The target was the N-terminal SAM-like domain of a phage integrase from Thomasclavelia cocleata.

Target sequence: MVFKNILNEVYYEYMEYEGKQVRGYNTIVYYENTMKNYIENSIGRMKIRFIKYKQLQDYFNELEKNKSHTTAVNAKKVIFATL

Starting antibody Fv: VH: QVQLPESGPRLVKPSETLSLTCSVSGESIDSILYWWTWIRQHPGKGLEWIGNILSGVSPVYSPSLKTRLTISIDTSKNQFYLRLNSATAADTAVYYCARFPSPGLESPENPRRGPVWGQGTTVTVSS VL: DIVMTQSPLSLPVTPGEPASISCRSSQSLLHSNGDTYLDWYLQKPGQSPQLLIYLVSNRASGVPDRFSGSGSGTYFTLKISRVEAEDVGVYYCMQRTEFPWTFGQGTKVEIK

Co-folded model of the target and the binder:
Amino acid sequence: MVFKNILNEVYYEYMEYEGKQVRGYNTIVYYENTMKNYIENSIGRMKIRFIKYKQLQDYFNELEKNKSHTTAVNAKKVIFATL
Amino acid sequence: QVQLPESGPRLVKPSETLSLTCSVSGESIDSILYWWTWIRQHPGKGLEWIGNILSGVSPVYSPSLKTRLTISIDTSKNQFYLRLNSATAADTAVYYCARFPSPGLESPENPRRGPVWGQGTTVTVSS
Amino acid sequence: DIVMTQSPLSLPVTPGEPASISCRSSQSLLHSNGDTYLDWYLQKPGQSPQLLIYLVSNRASGVPDRFSGSGSGTYFTLKISRVEAEDVGVYYCMQRTEFPWTFGQGTKVEIK
């Protein structure tokens, strides 16, 4: 498939085959909201092998500054669940 | 201060590839906070979005140009590129590169994260 | 595709008087994250587009306070409280809520 190894694709495969089976309803909701609102049209389009730790740290810091600590924490949880 | 000068040939023959470079200074192009963007303006007309790149393997293209269009990035040179194959006279335009923030990364408290444009470069497609 | 429609397309003005430009979108520009990605640009003769307003109502750095933006959903307005000679050029609205990003057709502001 054209999208193999892209963060978005790995996330949706994870949620389809594992995440929805092991996560509670509220966690699934905030994962999906966080993806839609912030990740899908940003870091989610990158191939995972090219994402650097510093890029992640900068991204989370800017989300916290511009939105909230909760938004940044949710983004961390979603991304690390996928990685 | 972020600057985005465009460069490349000003004259392109029909059927050949239009190729442009955006040289970014004042900021690392390896930042995932931004879309790196190409936009063009036809003579006497309005602005048209061409495409965005966040990484070298996941660009987003205008549907009207998608089949002829490649946008790529070279982080070691701090540059990103536009290639438009099979050029025609309809591709004659001023081409701009630009930087746009990712969703949720703009606010009045951090205005430095707003859109930034290059000065533009004119490309003519003619025999 | 979201169609952006500006009105008027031509706006002759007298220096010192107010001016108003509207922009309508074919769909709501409200993003699910709560932001509305509607920007305004001024392209002065012979120059690249200059950002005036981002996210509906926020003035870009260095933009005089005589420029203000407002609106929501599908209808947006750029106002100039007192037009100056340096304000001539073509004004564009732009949406970035979804791809493809699209611009209004432009409003040419010129001195009478």

All structures and binding effects described here came from computation rather than measurement.

Upon the swap H:D30N, the complex was predicted to form as readily as with the starting design, the first parent (H: and L: mark the binder's heavy and light chains, each numbered sequentially; target residues have no prefix). The swap removed a negative charge from CDR-H1, but neither design settled into a reliable pose, so no contacts could be compared. The parent was retained.

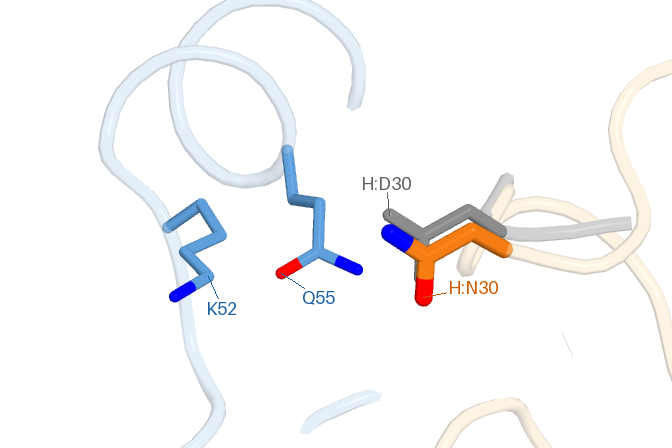
H:D30N near target K52 and Q55, with the old side chain in gray, the new one in orange and target residues in blue. Here and below, any dashes link polar atoms that lie close in one sampled model; the text counts only contacts that most of the models share.

The candidate with H:D30Y and L:S32H was expected to bind as avidly as the parent. Larger aromatic side chains in CDR-H1 and CDR-L1 left the placement uncertain, and neither was kept.

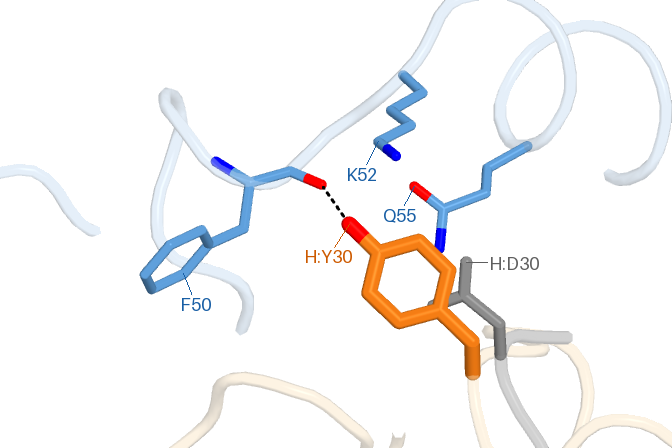
H:D30Y with target F50, K52 and Q55.

If L:F99E was made, binding was likely to be comparable. The new CDR-L3 glutamate formed a salt bridge with R45, but this pairing of opposite charges brought no overall gain, and phenylalanine stayed.

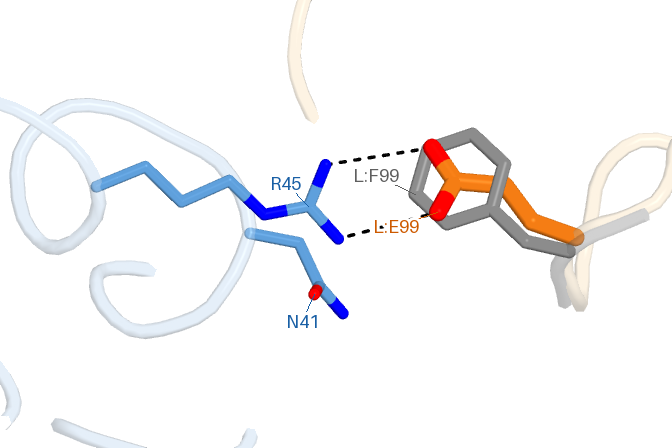
L:F99E with target N41 and R45.

For H:S102R in CDR-H3 together with L:S32N in CDR-L1, the computed verdict was worsened binding. Both enlarged a serine, and the first added positive charge. Without a dependable pose the loss could not be explained, and both were discarded.

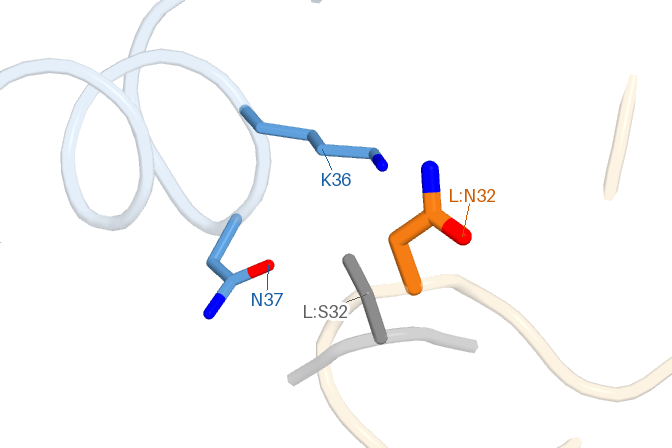
L:S32N with target K36 and N37.

When L:H31K was examined, predicted binding was enhanced. The CDR-L1 histidine had lacked a settled position against the target, whereas lysine donated a hydrogen bond to the backbone of K36 and lay against N37. Its long, flexible side chain and terminal amine probably suited a backbone carbonyl on this helix. This candidate became the parent.

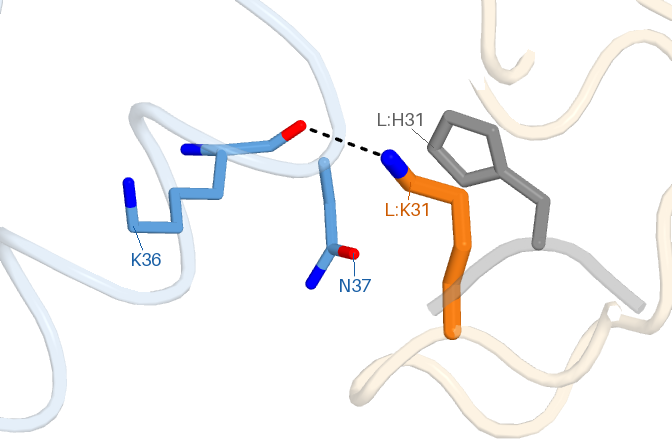
L:H31K with target K36 and N37.

The H:S58G mutant was expected to bind less avidly than the parent. The CDR-H2 serine had only grazed I6 and R45, and glycine grazed R45 alone. Elsewhere, H:D30 lost its hydrogen bond to Q55. So little direct contact changed that added loop flexibility may have been the cause. Serine was kept.

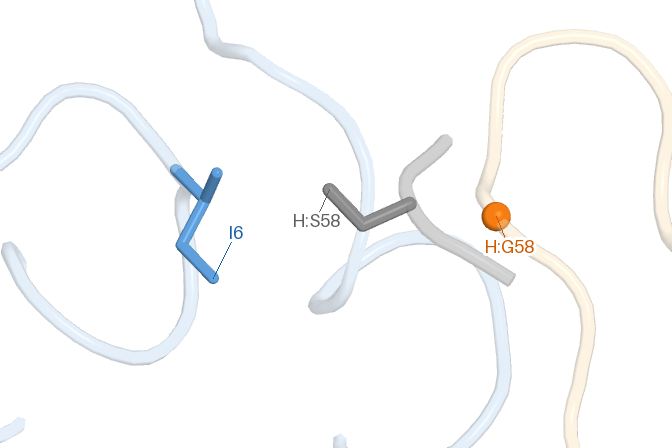
H:S58G with target I6.

Upon the paired CDR-L1 swaps L:S32N and L:D35N, the modelled complex formed less readily. L:S32 had hydrogen-bonded to N37, but its replacement merely rested against K36. Neutralizing L:D35 removed a salt bridge with K67 and left no stable contact there. The heavy chain also shifted, gaining contacts with N41, N66 and K67 while losing others with S42, R45 and E62. The two lost polar anchors plausibly mattered, though their effects could not be separated. Neither swap was retained.

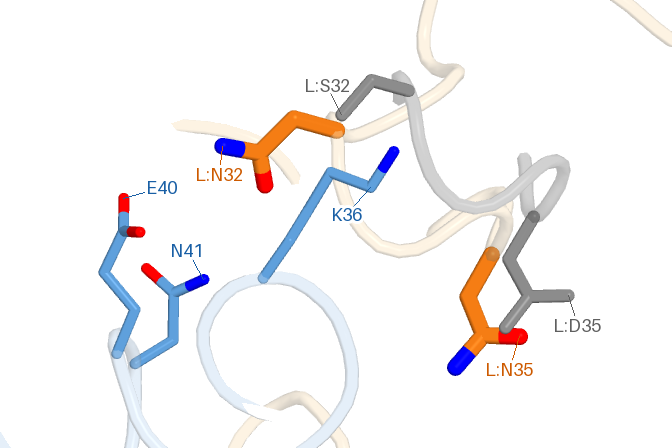
L:S32N and L:D35N with target K36, E40 and N41, the old binder being laid onto the new pose.

The candidate with H:V57A and H:L105V was predicted to bind far more avidly than the parent. In CDR-H2, alanine preserved valine's packing against R45 and M46, and neighbouring H:S58 gained hydrogen bonds to R45. In CDR-H3, leucine had lain against Y59, E62 and L63; valine touched only Y59 of these but made a backbone hydrogen bond to N66, while H:P103 reached Y38. Shorter side chains may have let both loops sit closer, although this comparison could not apportion the credit. Both swaps passed into the new parent.

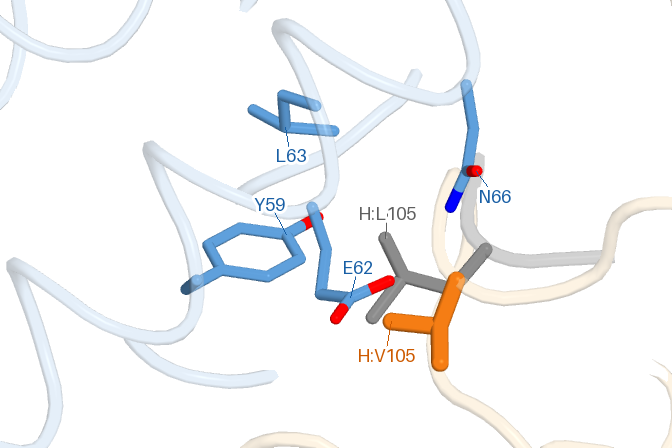
H:L105V with target Y59, E62, L63 and N66.

If H:S55Y was introduced, binding was likely to stay about the same. The CDR-H2 serine had scarcely reached M46, whereas tyrosine packed against the aromatic ring of F50. However, H:D30 lost its salt bridge with K52 and hydrogen bond to Q55, and H:S58 lost a hydrogen bond to R45. Gains and losses apparently cancelled, and the parent stood.

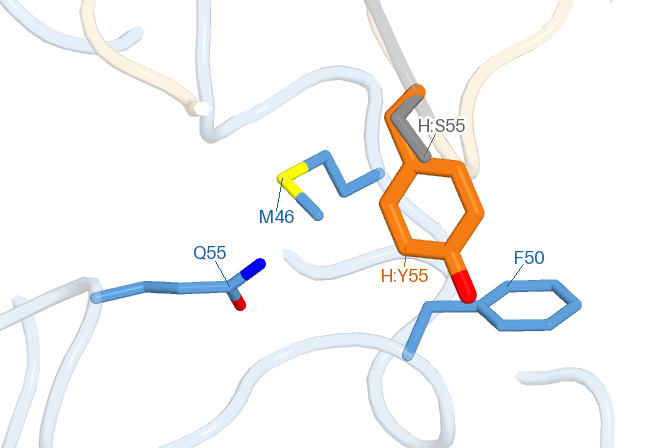
H:S55Y with target M46, F50 and Q55.

For H:I32S combined with H:S55Y, the computed verdict was improved binding. The CDR-H1 isoleucine had touched I43, M46, Q55 and Y59. Serine kept I43 and Q55 and added a hydrogen bond to the Q55 backbone, while tyrosine now covered both M46 and F50. H:W35, H:S102 and H:P103 gained packing on R45, S42 and N41, respectively, although H:D30 again lost its side-chain bonds. Since tyrosine alone had been neutral, the gain seemed to require the serine, which perhaps freed room at M46 for the ring. Both were carried forward.

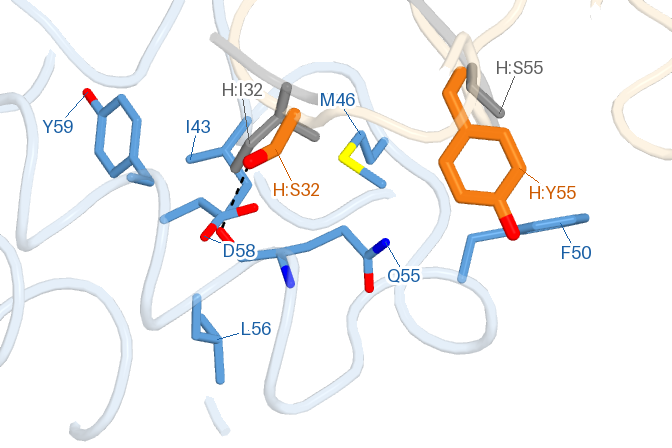
H:I32S and H:S55Y with target I43, M46, F50, Q55, L56, D58 and Y59.

When H:A57E and H:V105L were examined together, predicted binding was diminished. Glutamate exchanged alanine's contact with R45 for packing on K47 and F50 and salt bridges with K47 and R49. Leucine regained Y59, E62 and L63, but the backbone hydrogen bonds from H:G104 and H:V105 to N66 disappeared. The new charge pairs evidently did not offset the losses, and the candidate was set aside.

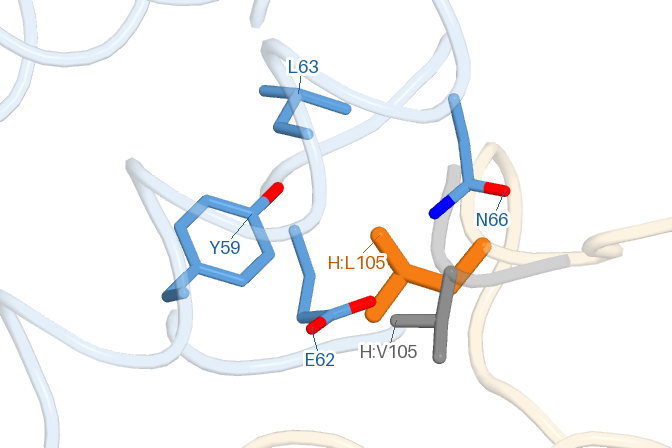
H:V105L with target Y59, E62, L63 and N66.

The single H:V105L mutant was expected to bind less avidly than the parent. Leucine packed against E62 and L63, but both backbone bonds to N66 were again lost, as was the contact of H:P103 with Y38. This isolated the preference for valine, which was kept, and suggested that the longer side chain held the CDR-H3 backbone away from the helix.

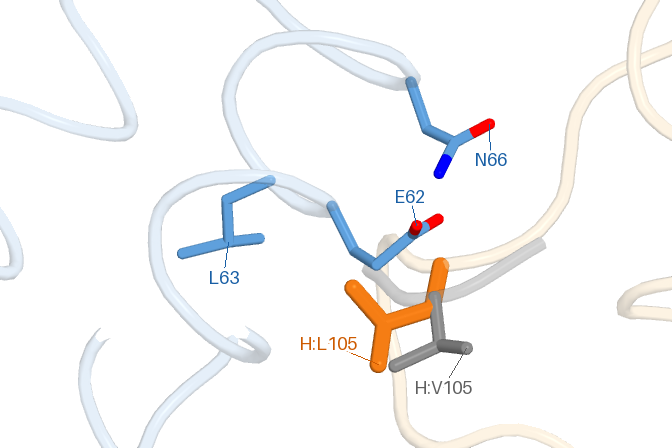
H:V105L with target E62, L63 and N66.

Upon swapping in H:S102G and H:V105T, the complex was predicted to form less readily. Glycine gave up serine's packing on S42. Threonine, similar to valine in shape but polar, touched Y59 and E62 without keeping the backbone bond to N66, and H:S107 lost its hold on N66 too. Either swap could have unsettled the loop, and both were dropped.

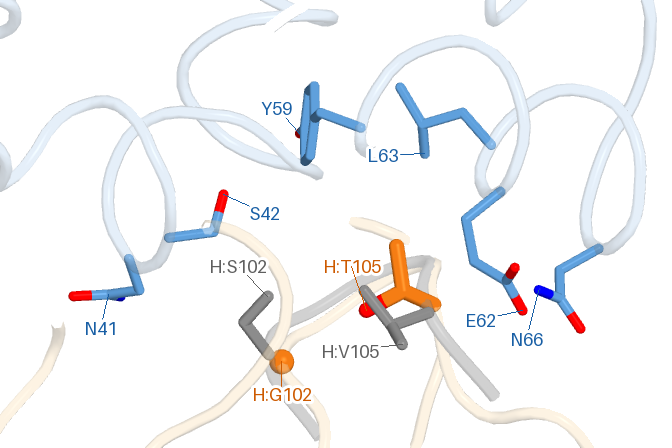
H:V105T and H:S102G with target N41, S42, Y59, E62, L63 and N66.

The candidate with H:G56D was expected to bind far less avidly than the parent. This CDR-H2 glycine had formed a backbone-to-backbone hydrogen bond with K47, which aspartate only brushed despite its complementary charge. H:S32, H:Y55 and H:S102 lost their packing on I43, F50 and S42, with new contacts at Y59 and N37 failing to compensate. Glycine, which stayed, probably allowed a close approach or backbone shape that a side chain disturbed.

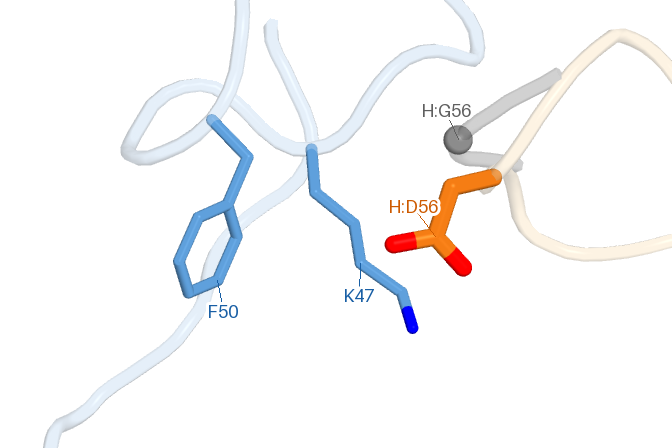
H:G56D with target K47 and F50.

If H:S107G and L:N33D were made, binding was likely to be poorer. In CDR-H3, glycine lacked the hydroxyl that had bonded to N66. In CDR-L1, aspartate still lay against N37 and Y38, but exchanged asparagine's hydrogen bond with Y38 for a backbone bond to N37. L:K31 also lost its bond to K36. Either disruption might have accounted for the decline, and the parent remained.

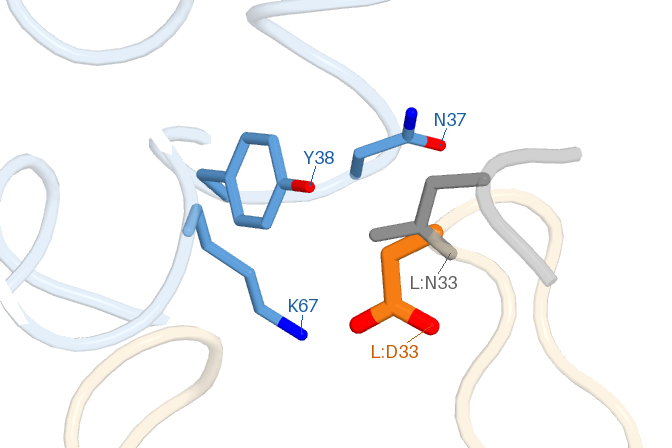
L:N33D with target N37, Y38 and K67.

For H:Y55D with L:F99L, the computed verdict was worsened binding. Aspartate barely reached M46, K52 and Q55 and abandoned F50, while leucine lost phenylalanine's packing on R45 and only skimmed N41. H:D30 recovered its salt bridge with K52, but this apparently could not replace the two aromatic surfaces. Neither swap was adopted.

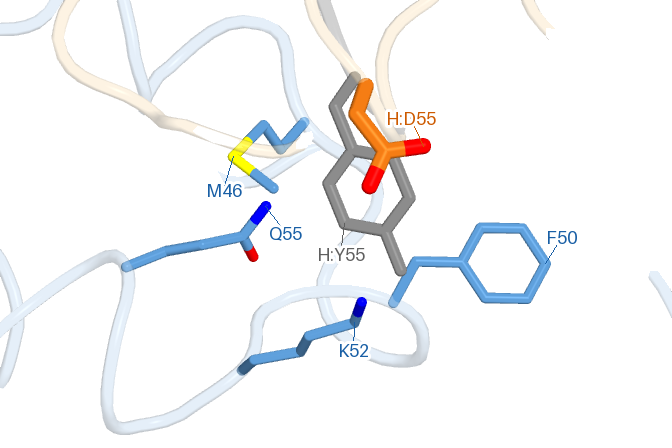
H:Y55D with target M46, F50, K52 and Q55.

When H:Y55L and L:S32L were examined, predicted binding was diminished. The heavy-chain leucine touched M46 and Q55 but missed F50, and the light-chain leucine could not reproduce serine's hydrogen bond to N37. Aliphatic bulk seemed a poor substitute for the ring, the hydroxyl or both, and the parent was kept.

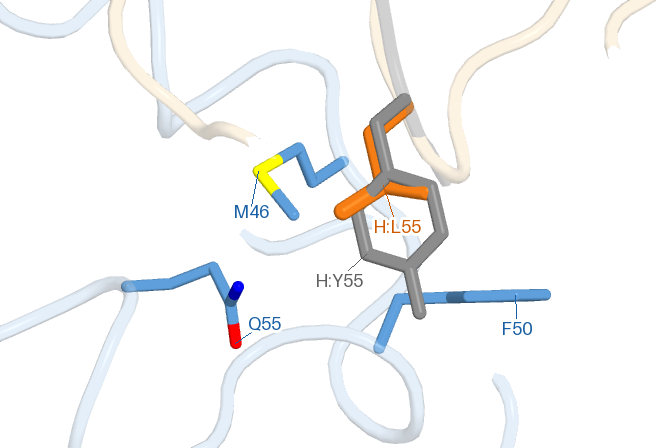
H:Y55L with target M46, F50 and Q55.

The H:G56E mutant was expected to bind less avidly than the parent. Glutamate preserved the backbone bond with K47 and added packing on F50, so the contacts did not explain the loss. Retaining that bond may have made it less damaging than aspartate, but glycine remained preferable to both.

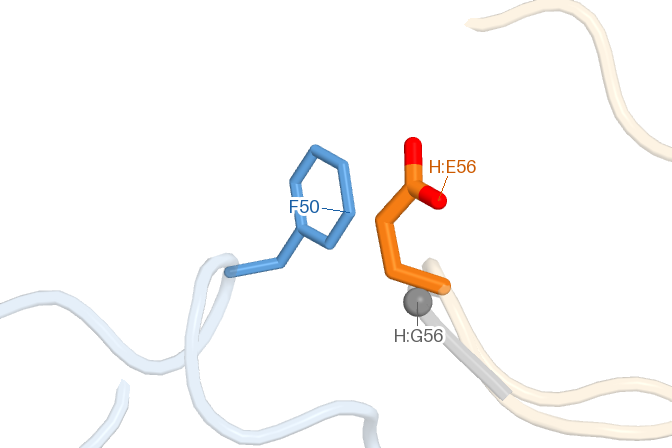
H:G56E with target F50.

The best design overall carried L:H31K, H:V57A, H:L105V, H:I32S and H:S55Y. It had a confidently modelled interface and was predicted to bind far better than the starting antibody.

Final sequence: VH: QVQLPESGPRLVKPSETLSLTCSVSGESIDSSLYWWTWIRQHPGKGLEWIGNILYGASPVYSPSLKTRLTISIDTSKNQFYLRLNSATAADTAVYYCARFPSPGVESPENPRRGPVWGQGTTVTVSS VL: DIVMTQSPLSLPVTPGEPASISCRSSQSLLKSNGDTYLDWYLQKPGQSPQLLIYLVSNRASGVPDRFSGSGSGTYFTLKISRVEAEDVGVYYCMQRTEFPWTFGQGTKVEIK

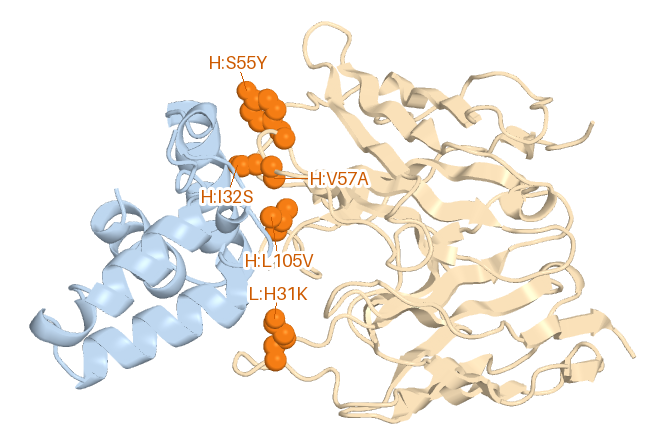
The whole final complex, with the target in pale blue, the binder in pale orange and side chains differing from the start as orange spheres.

Taken together, the predictions favored small residues wherever a loop hydrogen-bonded at close range: glycine at H:56 against K47, serine at H:32 against Q55, and valine at H:105, with H:G104 and H:S107 helping to hold N66. Alanine at H:57 fitted this pattern, though its effect was never isolated. Aromatic side chains suited the M46 and F50 patch (H:Y55, alongside H:S32) and the surface around N41 and R45 (H:W35 and L:F99). In CDR-L1, the preferred arrangement was polar, with lysine at L:31 for the K36 backbone, serine at L:32 for N37, asparagine at L:33 for Y38 and aspartate at L:35 for K67. H:L33, H:L54, H:P103, H:N110 and the salt bridge from H:R113 to E62 also carried the modelled interface, but were never varied.

The predictions argued against acidic side chains at H:56, leucine at H:105, and combinations that stripped the aromatic packing or the polar bonds of CDR-L1. New salt bridges to the target's basic residues did not suffice to improve a candidate; close backbone fit appeared to matter more.